Side-chain swaps in a minibinder against a DUF2442 domain-containing protein

The target is a bacterial DUF2442 domain-containing protein.

Target sequence: MSTYTFPREARIHQVRFDNECIHVKLLDGRVISVPLQWIPTLYNAMPEEREKYEINQNRTMIIWDPDRSTINDEVSIADYIEQKKEIPNVWS

Starting minibinder: PSERMGEALFKLRKQSLKGNREGVREVLEEVKDDPEFIRYKDMLVAVMNADARRVFLEVLAEVQ

All structures and outcomes here are computed predictions, untested by experiment.

Step 1. Problem: Lys14, in the binder's first helix, hydrogen-bonds to the target's Trp64 backbone and Asn72, rests against Asp65 and forms a salt bridge with Glu74. What does K14F do? Solution: It is predicted to weaken binding greatly, and no reliable complex emerges. A phenyl ring supplies neither charge nor hydrogen-bond donors, which this polar site probably needs.

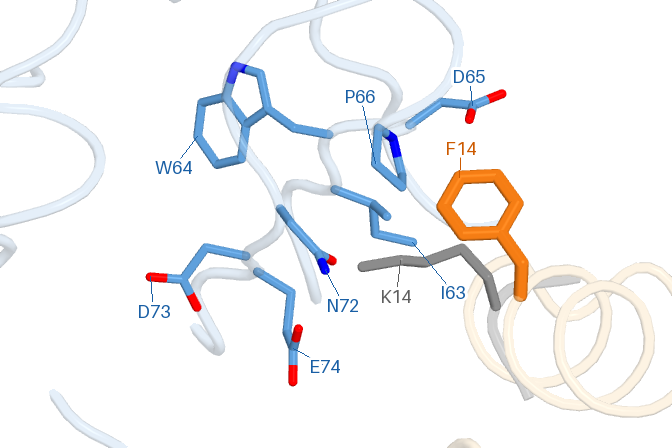
K14F near target Trp64, Asp65, Asn72 and Glu74, with the old side chain gray, the new one orange and target residues blue. The close-ups each come from a single predicted structure, whose polar contacts are dashed; a bond that most other predictions lack is treated as absent in the text.

Step 2. Problem: Binder Glu7, in the same helix, has no lasting contact with the target. How does E7A fare? Solution: It far outperforms the starting design in silico and becomes the current lead. Ala7 makes no lasting contact either, so the benefit may be indirect: alanine favors helices, and one less negative charge could suit an acidic target surface.

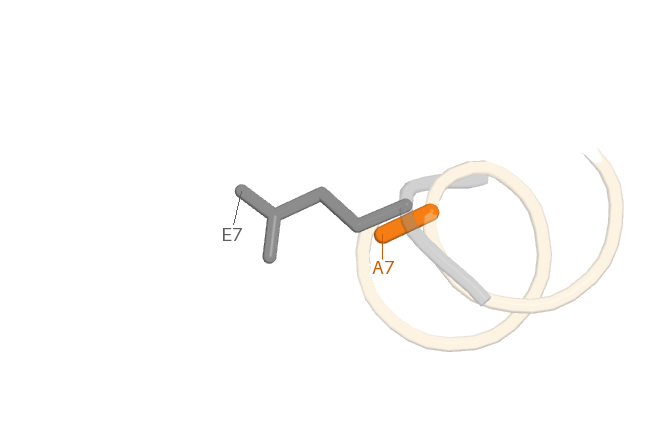
E7A, with no target residue near enough to draw.

Step 3. Problem: Asn49, in a binder loop, only grazes target Met61. What follows from N49F? Solution: The swap underperforms badly in silico, leaving the binder's placement uncertain. The contacts do not explain why, though a bulky ring may disturb the loop.

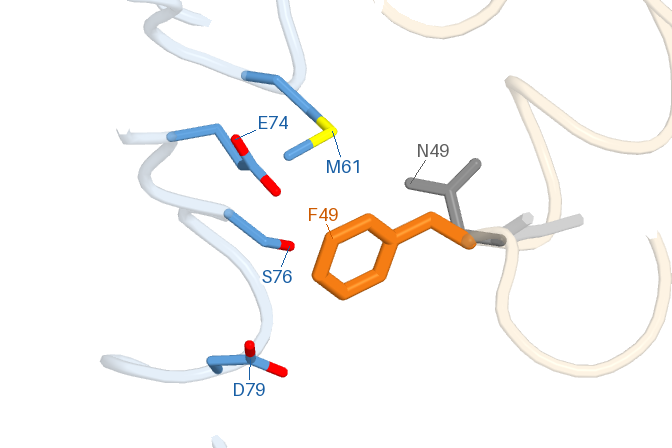
N49F with target Met61, Glu74, Ser76 and Asp79.

Step 4. Problem: With Ala7 in place, binder Lys14 keeps its bonds to target Trp64, Asn72 and Glu74 and lies against Ile63 and Asp65. How does K14F behave here? Solution: Predicted binding is much weaker, again without a dependable complex. Ala7 apparently cannot make up for losing the lysine's polar bonds.

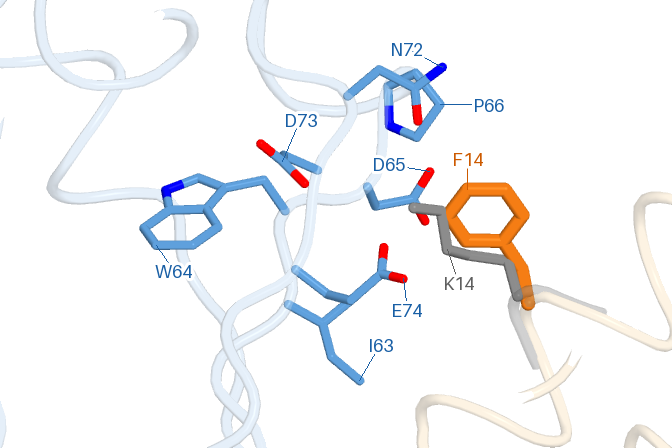
K14F among target Ile63, Trp64, Asp65, Asn72 and Glu74.

Step 5. Problem: Binder Asn20 sits in a loop, without a regular partner on the target. What is the effect of N20D? Solution: It is predicted to weaken binding sharply. Asp20 finds no partner either, while binder Lys11 gains a salt bridge to target Asp67. These contacts do not account for the loss.

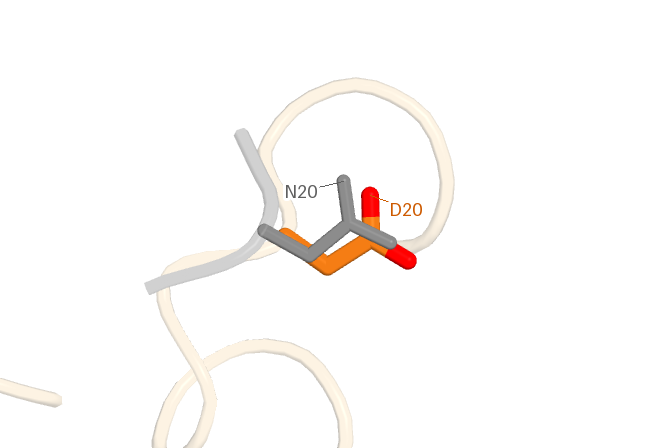
N20D, with no target residue within drawing range.

Step 6. Problem: Leu17, in the binder's first helix, nestles against target Met61, Ile63 and Glu74. What happens with L17F? Solution: The variant heavily underperforms the current lead in silico. Phe17 keeps only the Met61 contact, suggesting that a rigid ring fits this patch less well than leucine.

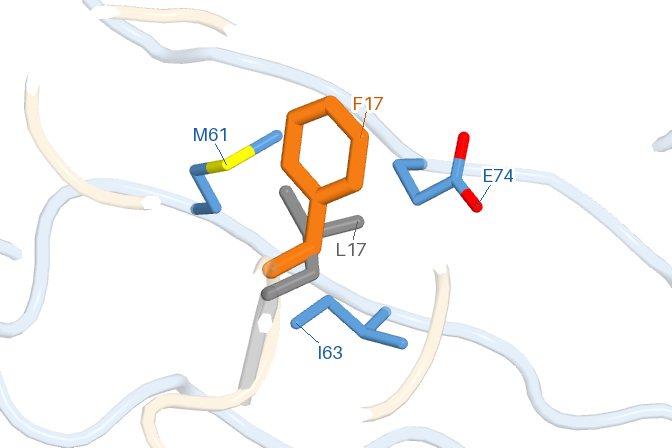
L17F with target Met61, Ile63 and Glu74.

Step 7. Problem: How does L17N affect the design, given binder Leu17's contacts with target Met61, Ile63 and Glu74? Solution: A large drop in binding is predicted, with no trustworthy docking. Asparagine resembles leucine in outline, but its polar amide is probably a poor partner for methionine and isoleucine.

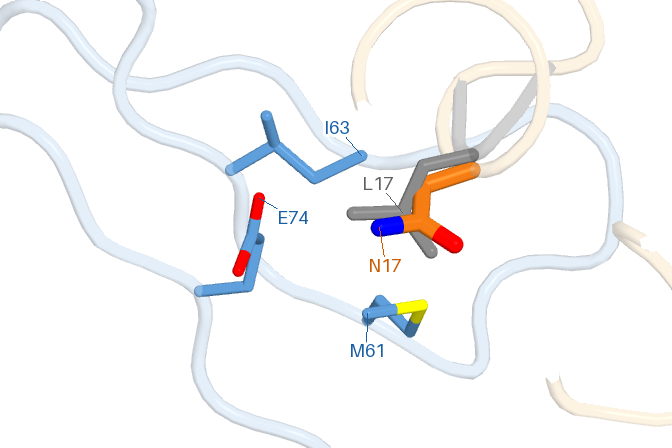
L17N beside target Met61, Ile63 and Glu74.

Step 8. Problem: Lys11, in the binder's first helix, has no persistent target contact in the current lead. What does K11R do? Solution: It is predicted to strengthen binding and joins Ala7 in the current lead. Arg11 forms salt bridges with target Asp65 and Asp67. Its longer reach and broad guanidinium group likely let it engage both acids on this loop.

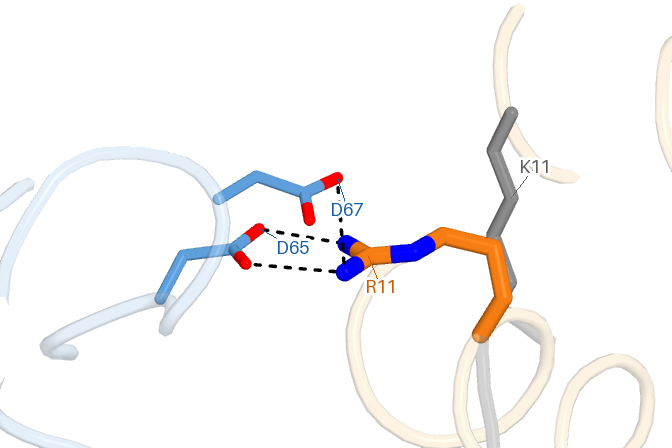
K11R with target Asp65 and Asp67.

Step 9. Problem: Binder Leu17 still meets target Met61, Ile63 and Glu74. How does L17I compare? Solution: It underperforms in silico. Ile17 keeps all three partners, and binder Asp51 even loses a like-charge approach to target Glu9, so the contacts offer no explanation. Branching nearer the backbone may give a poorer fit or a less stable helix.

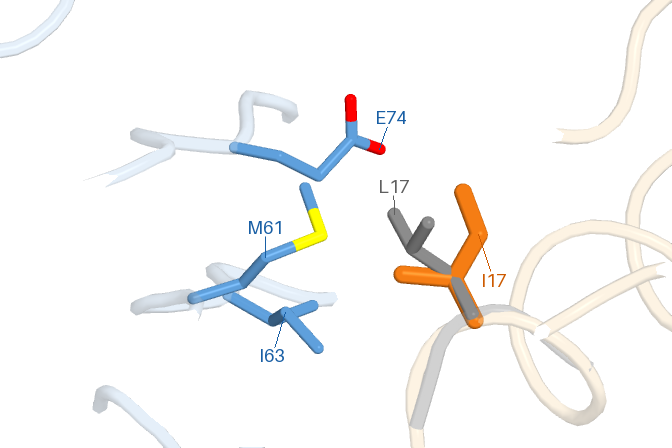
L17I next to target Met61, Ile63 and Glu74.

Step 10. Problem: Alongside Arg11, binder Lys14 still bonds to the target's Trp64 backbone, Asn72 and Glu74. What does K14F yield now? Solution: Once more it is predicted to weaken binding severely, and the complex is poorly defined. The new salt bridges nearby seem unable to replace the lysine's network.

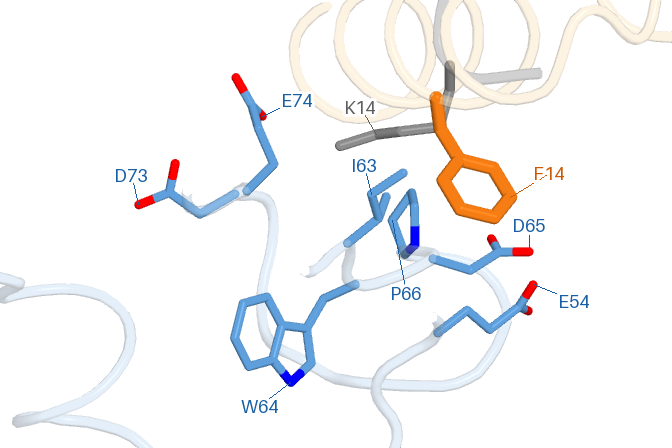
K14F near target Trp64, Asp65, Pro66 and Glu74.

Step 11. Problem: Lys18, ending the binder's first helix, lies along target Glu54, Ile63 and Asp65, forms salt bridges with both acids and shares a backbone hydrogen bond with Gln57. What comes of K18R? Solution: The swap underperforms the current lead in silico. Arg18 retains these contacts, but binder Asp51 loses its hydrogen bond to target Asn58, along with its proximity to Glu9. The larger head group may nudge the binder out of position.

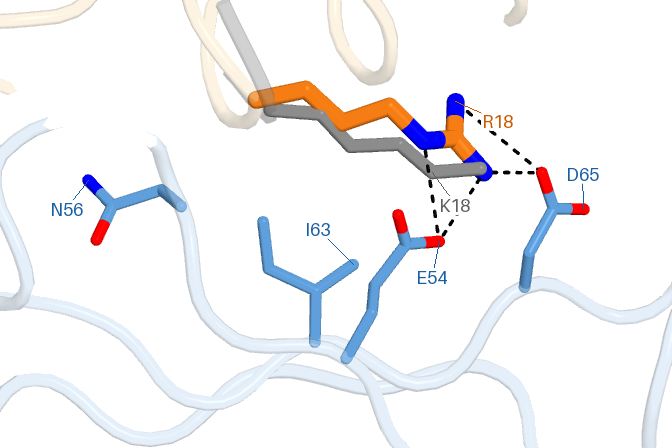
K18R with target Glu54, Asn56, Ile63 and Asp65.

Step 12. Problem: Binder Lys18 pairs with target Glu54 and Asp65 and also contacts Ile63 and Gln57. How does K18Q fare? Solution: It is predicted to weaken binding substantially, with no convincing bound arrangement. Neutral glutamine cannot form salt bridges. Taken with the milder loss for arginine, this suggests that charge matters most here and shape second.

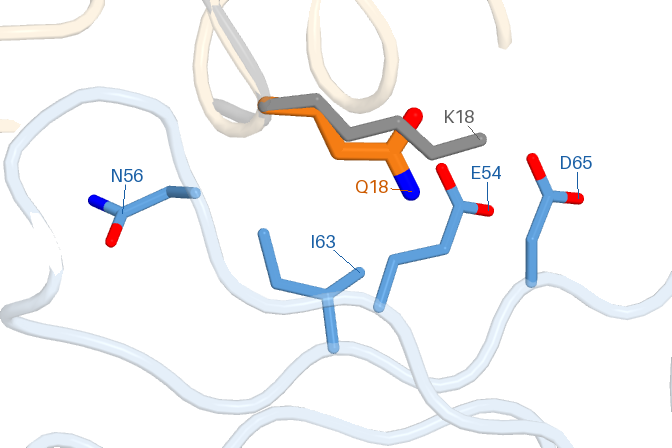
K18Q overlaid on the earlier design's pose, with target Glu54, Ile63 and Asp65.

Step 13. Problem: Gly19, in the loop after the binder's first helix, just brushes target Gln57. What does G19V change? Solution: The variant underperforms by a wide margin in silico. Yet Val19 presses against Gln57 and gains a backbone-mediated hydrogen bond to it, while binder Asp51 moves away from target Glu9. The turn may need a backbone shape that glycine adopts easily and valine resists.

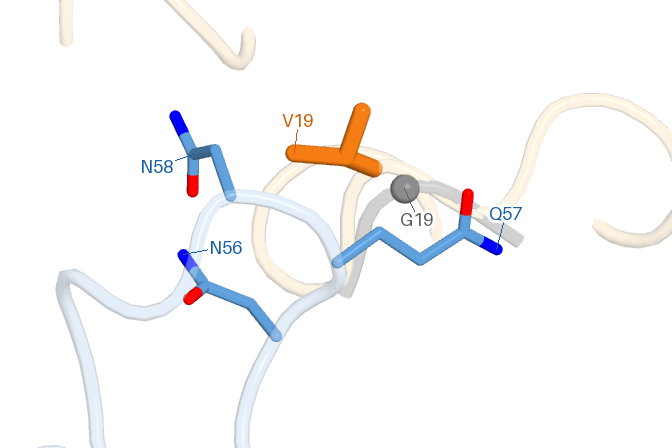
G19V with target Asn56, Gln57 and Asn58.

Step 14. Problem: Arg13, in the binder's first helix, forms a salt bridge with target Glu74. What results from R13D? Solution: Binding is predicted to weaken greatly. Asp13 has no lasting target contact, and binder Asp51 parts from target Asn58 and Glu9. Reversing the charge likely turns attraction to Glu74 into repulsion.

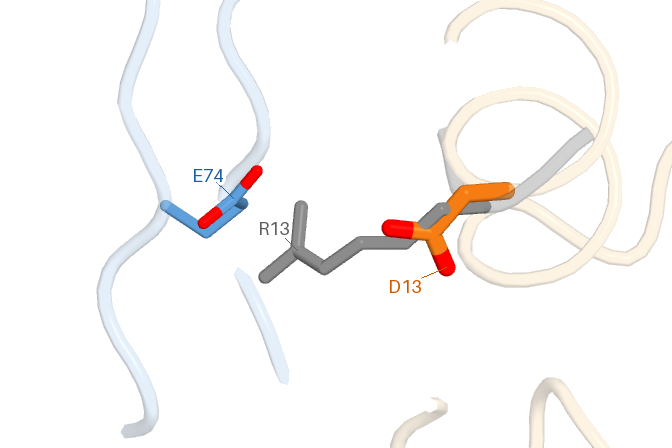
R13D with target Glu74.

Step 15. Problem: Binder Arg11 bridges target Asp65 and Asp67. How does R11Y perform? Solution: It strongly underperforms in silico, and the binder is not reliably placed. Uncharged tyrosine probably cannot satisfy the two acids. Since the original lysine was tolerated without steady bridges, the ring's bulk may also contribute.

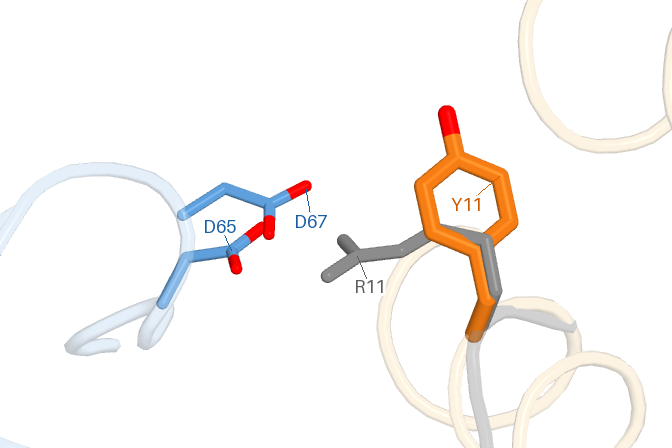
R11Y overlaid on the earlier design's pose, with target Asp65 and Asp67.

Step 16. Problem: Binder Leu17 covers target Met61 and Ile63, next to Glu74, which it also touches. What does L17K do? Solution: It is predicted to weaken binding markedly, leaving no credible complex. Lysine could in principle pair with Glu74, but a charge against the two nonpolar residues probably costs more than it gains.

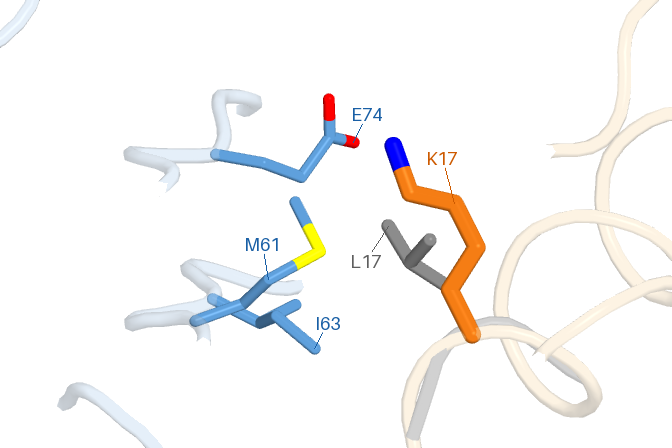
L17K overlaid on the earlier design's pose, with target Met61, Ile63 and Glu74.

Step 17. Problem: Phe10, in the binder's first helix, leans on target Pro66 and Asn72. What is the effect of F10Y? Solution: The swap underperforms severely in silico, and the docking becomes uncertain. Tyrosine adds only a hydroxyl, which may lack room or a hydrogen-bond partner against this loop.

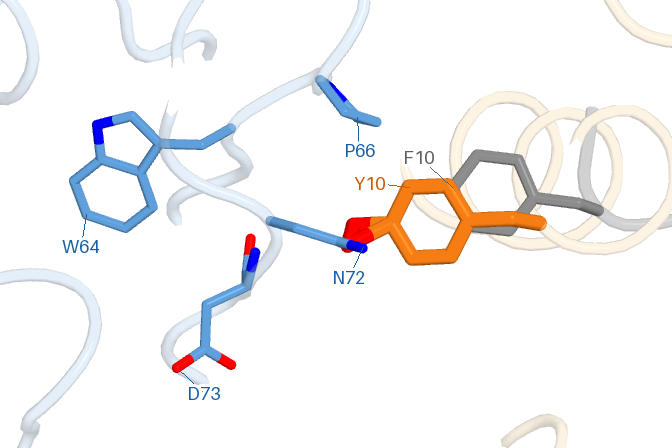
F10Y with target Trp64, Pro66, Asn72 and Asp73.

Step 18. Problem: Binder Arg13 remains paired with target Glu74. How does R13E compare? Solution: Much weaker binding is predicted. Glu13 makes no regular target contact, and binder Asp51 again sits farther from target Glu9. Both short and long acids fare poorly here, pointing to charge as the likely cause.

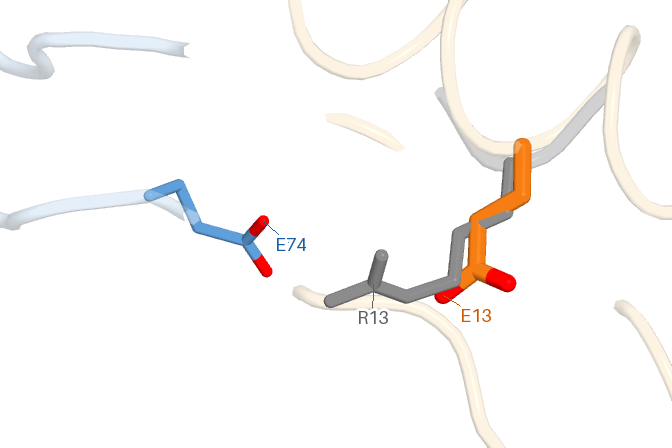
R13E with target Glu74.

Step 19. Problem: Binder Asn20 still has no steady target partner, now in a design carrying Ala7 and Arg11. What does N20D do here? Solution: It outperforms the current lead in silico and is kept. Asp20 makes no lasting contact, and binder Asp51 sheds its like-charge approach to target Glu9. That relief also appears in several poorer variants, so it is an incomplete explanation. The opposite result in step 5 may reflect dependence on Arg11 or variability in the predictions.

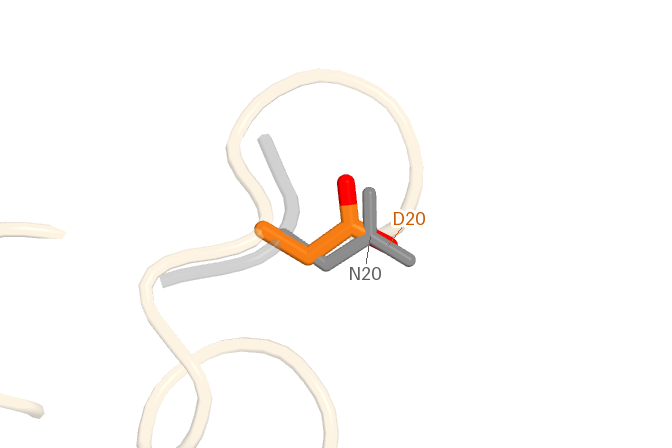
N20D, with no target residue close enough to show.

The best design overall is E7A+K11R+N20D, which far outperforms the starting design in silico and has a confidently predicted interface.

Final sequence: PSERMGAALFRLRKQSLKGDREGVREVLEEVKDDPEFIRYKDMLVAVMNADARRVFLEVLAEVQ

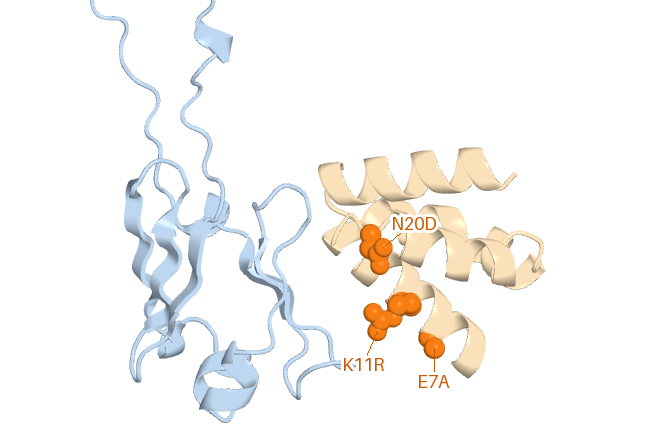
The whole final complex, with the target pale blue, the binder pale orange and the side chains that differ from the start as orange spheres.

Against this target, the predictions favor a helix presenting positive charges to an acidic surface. Binder Arg11 pairs with target Asp65 and Asp67, and Arg13 with Glu74. Lys14 ties together the target's Trp64 backbone, Asn72 and Glu74, while Lys18 spans Glu54 and Asp65. The choice of base matters: arginine is preferred at 11 and lysine at 18.

The predictions also favor closely fitted nonpolar side chains, with binder Phe10 against target Pro66 and Asn72, and Leu17 against Met61 and Glu74. Outside that helix, binder Asp51 hydrogen-bonds to target Asn58. Away from direct contact, alanine is favored at binder position 7, and aspartate more tentatively at 20.

They disfavor acids at binder position 13, uncharged replacements at 11, 14 and 18, tyrosine at 10, and polar, aromatic or beta-branched residues at 17. Added bulk at loop positions 19 and 49 also fares poorly, even when, as at 19, it creates new contacts.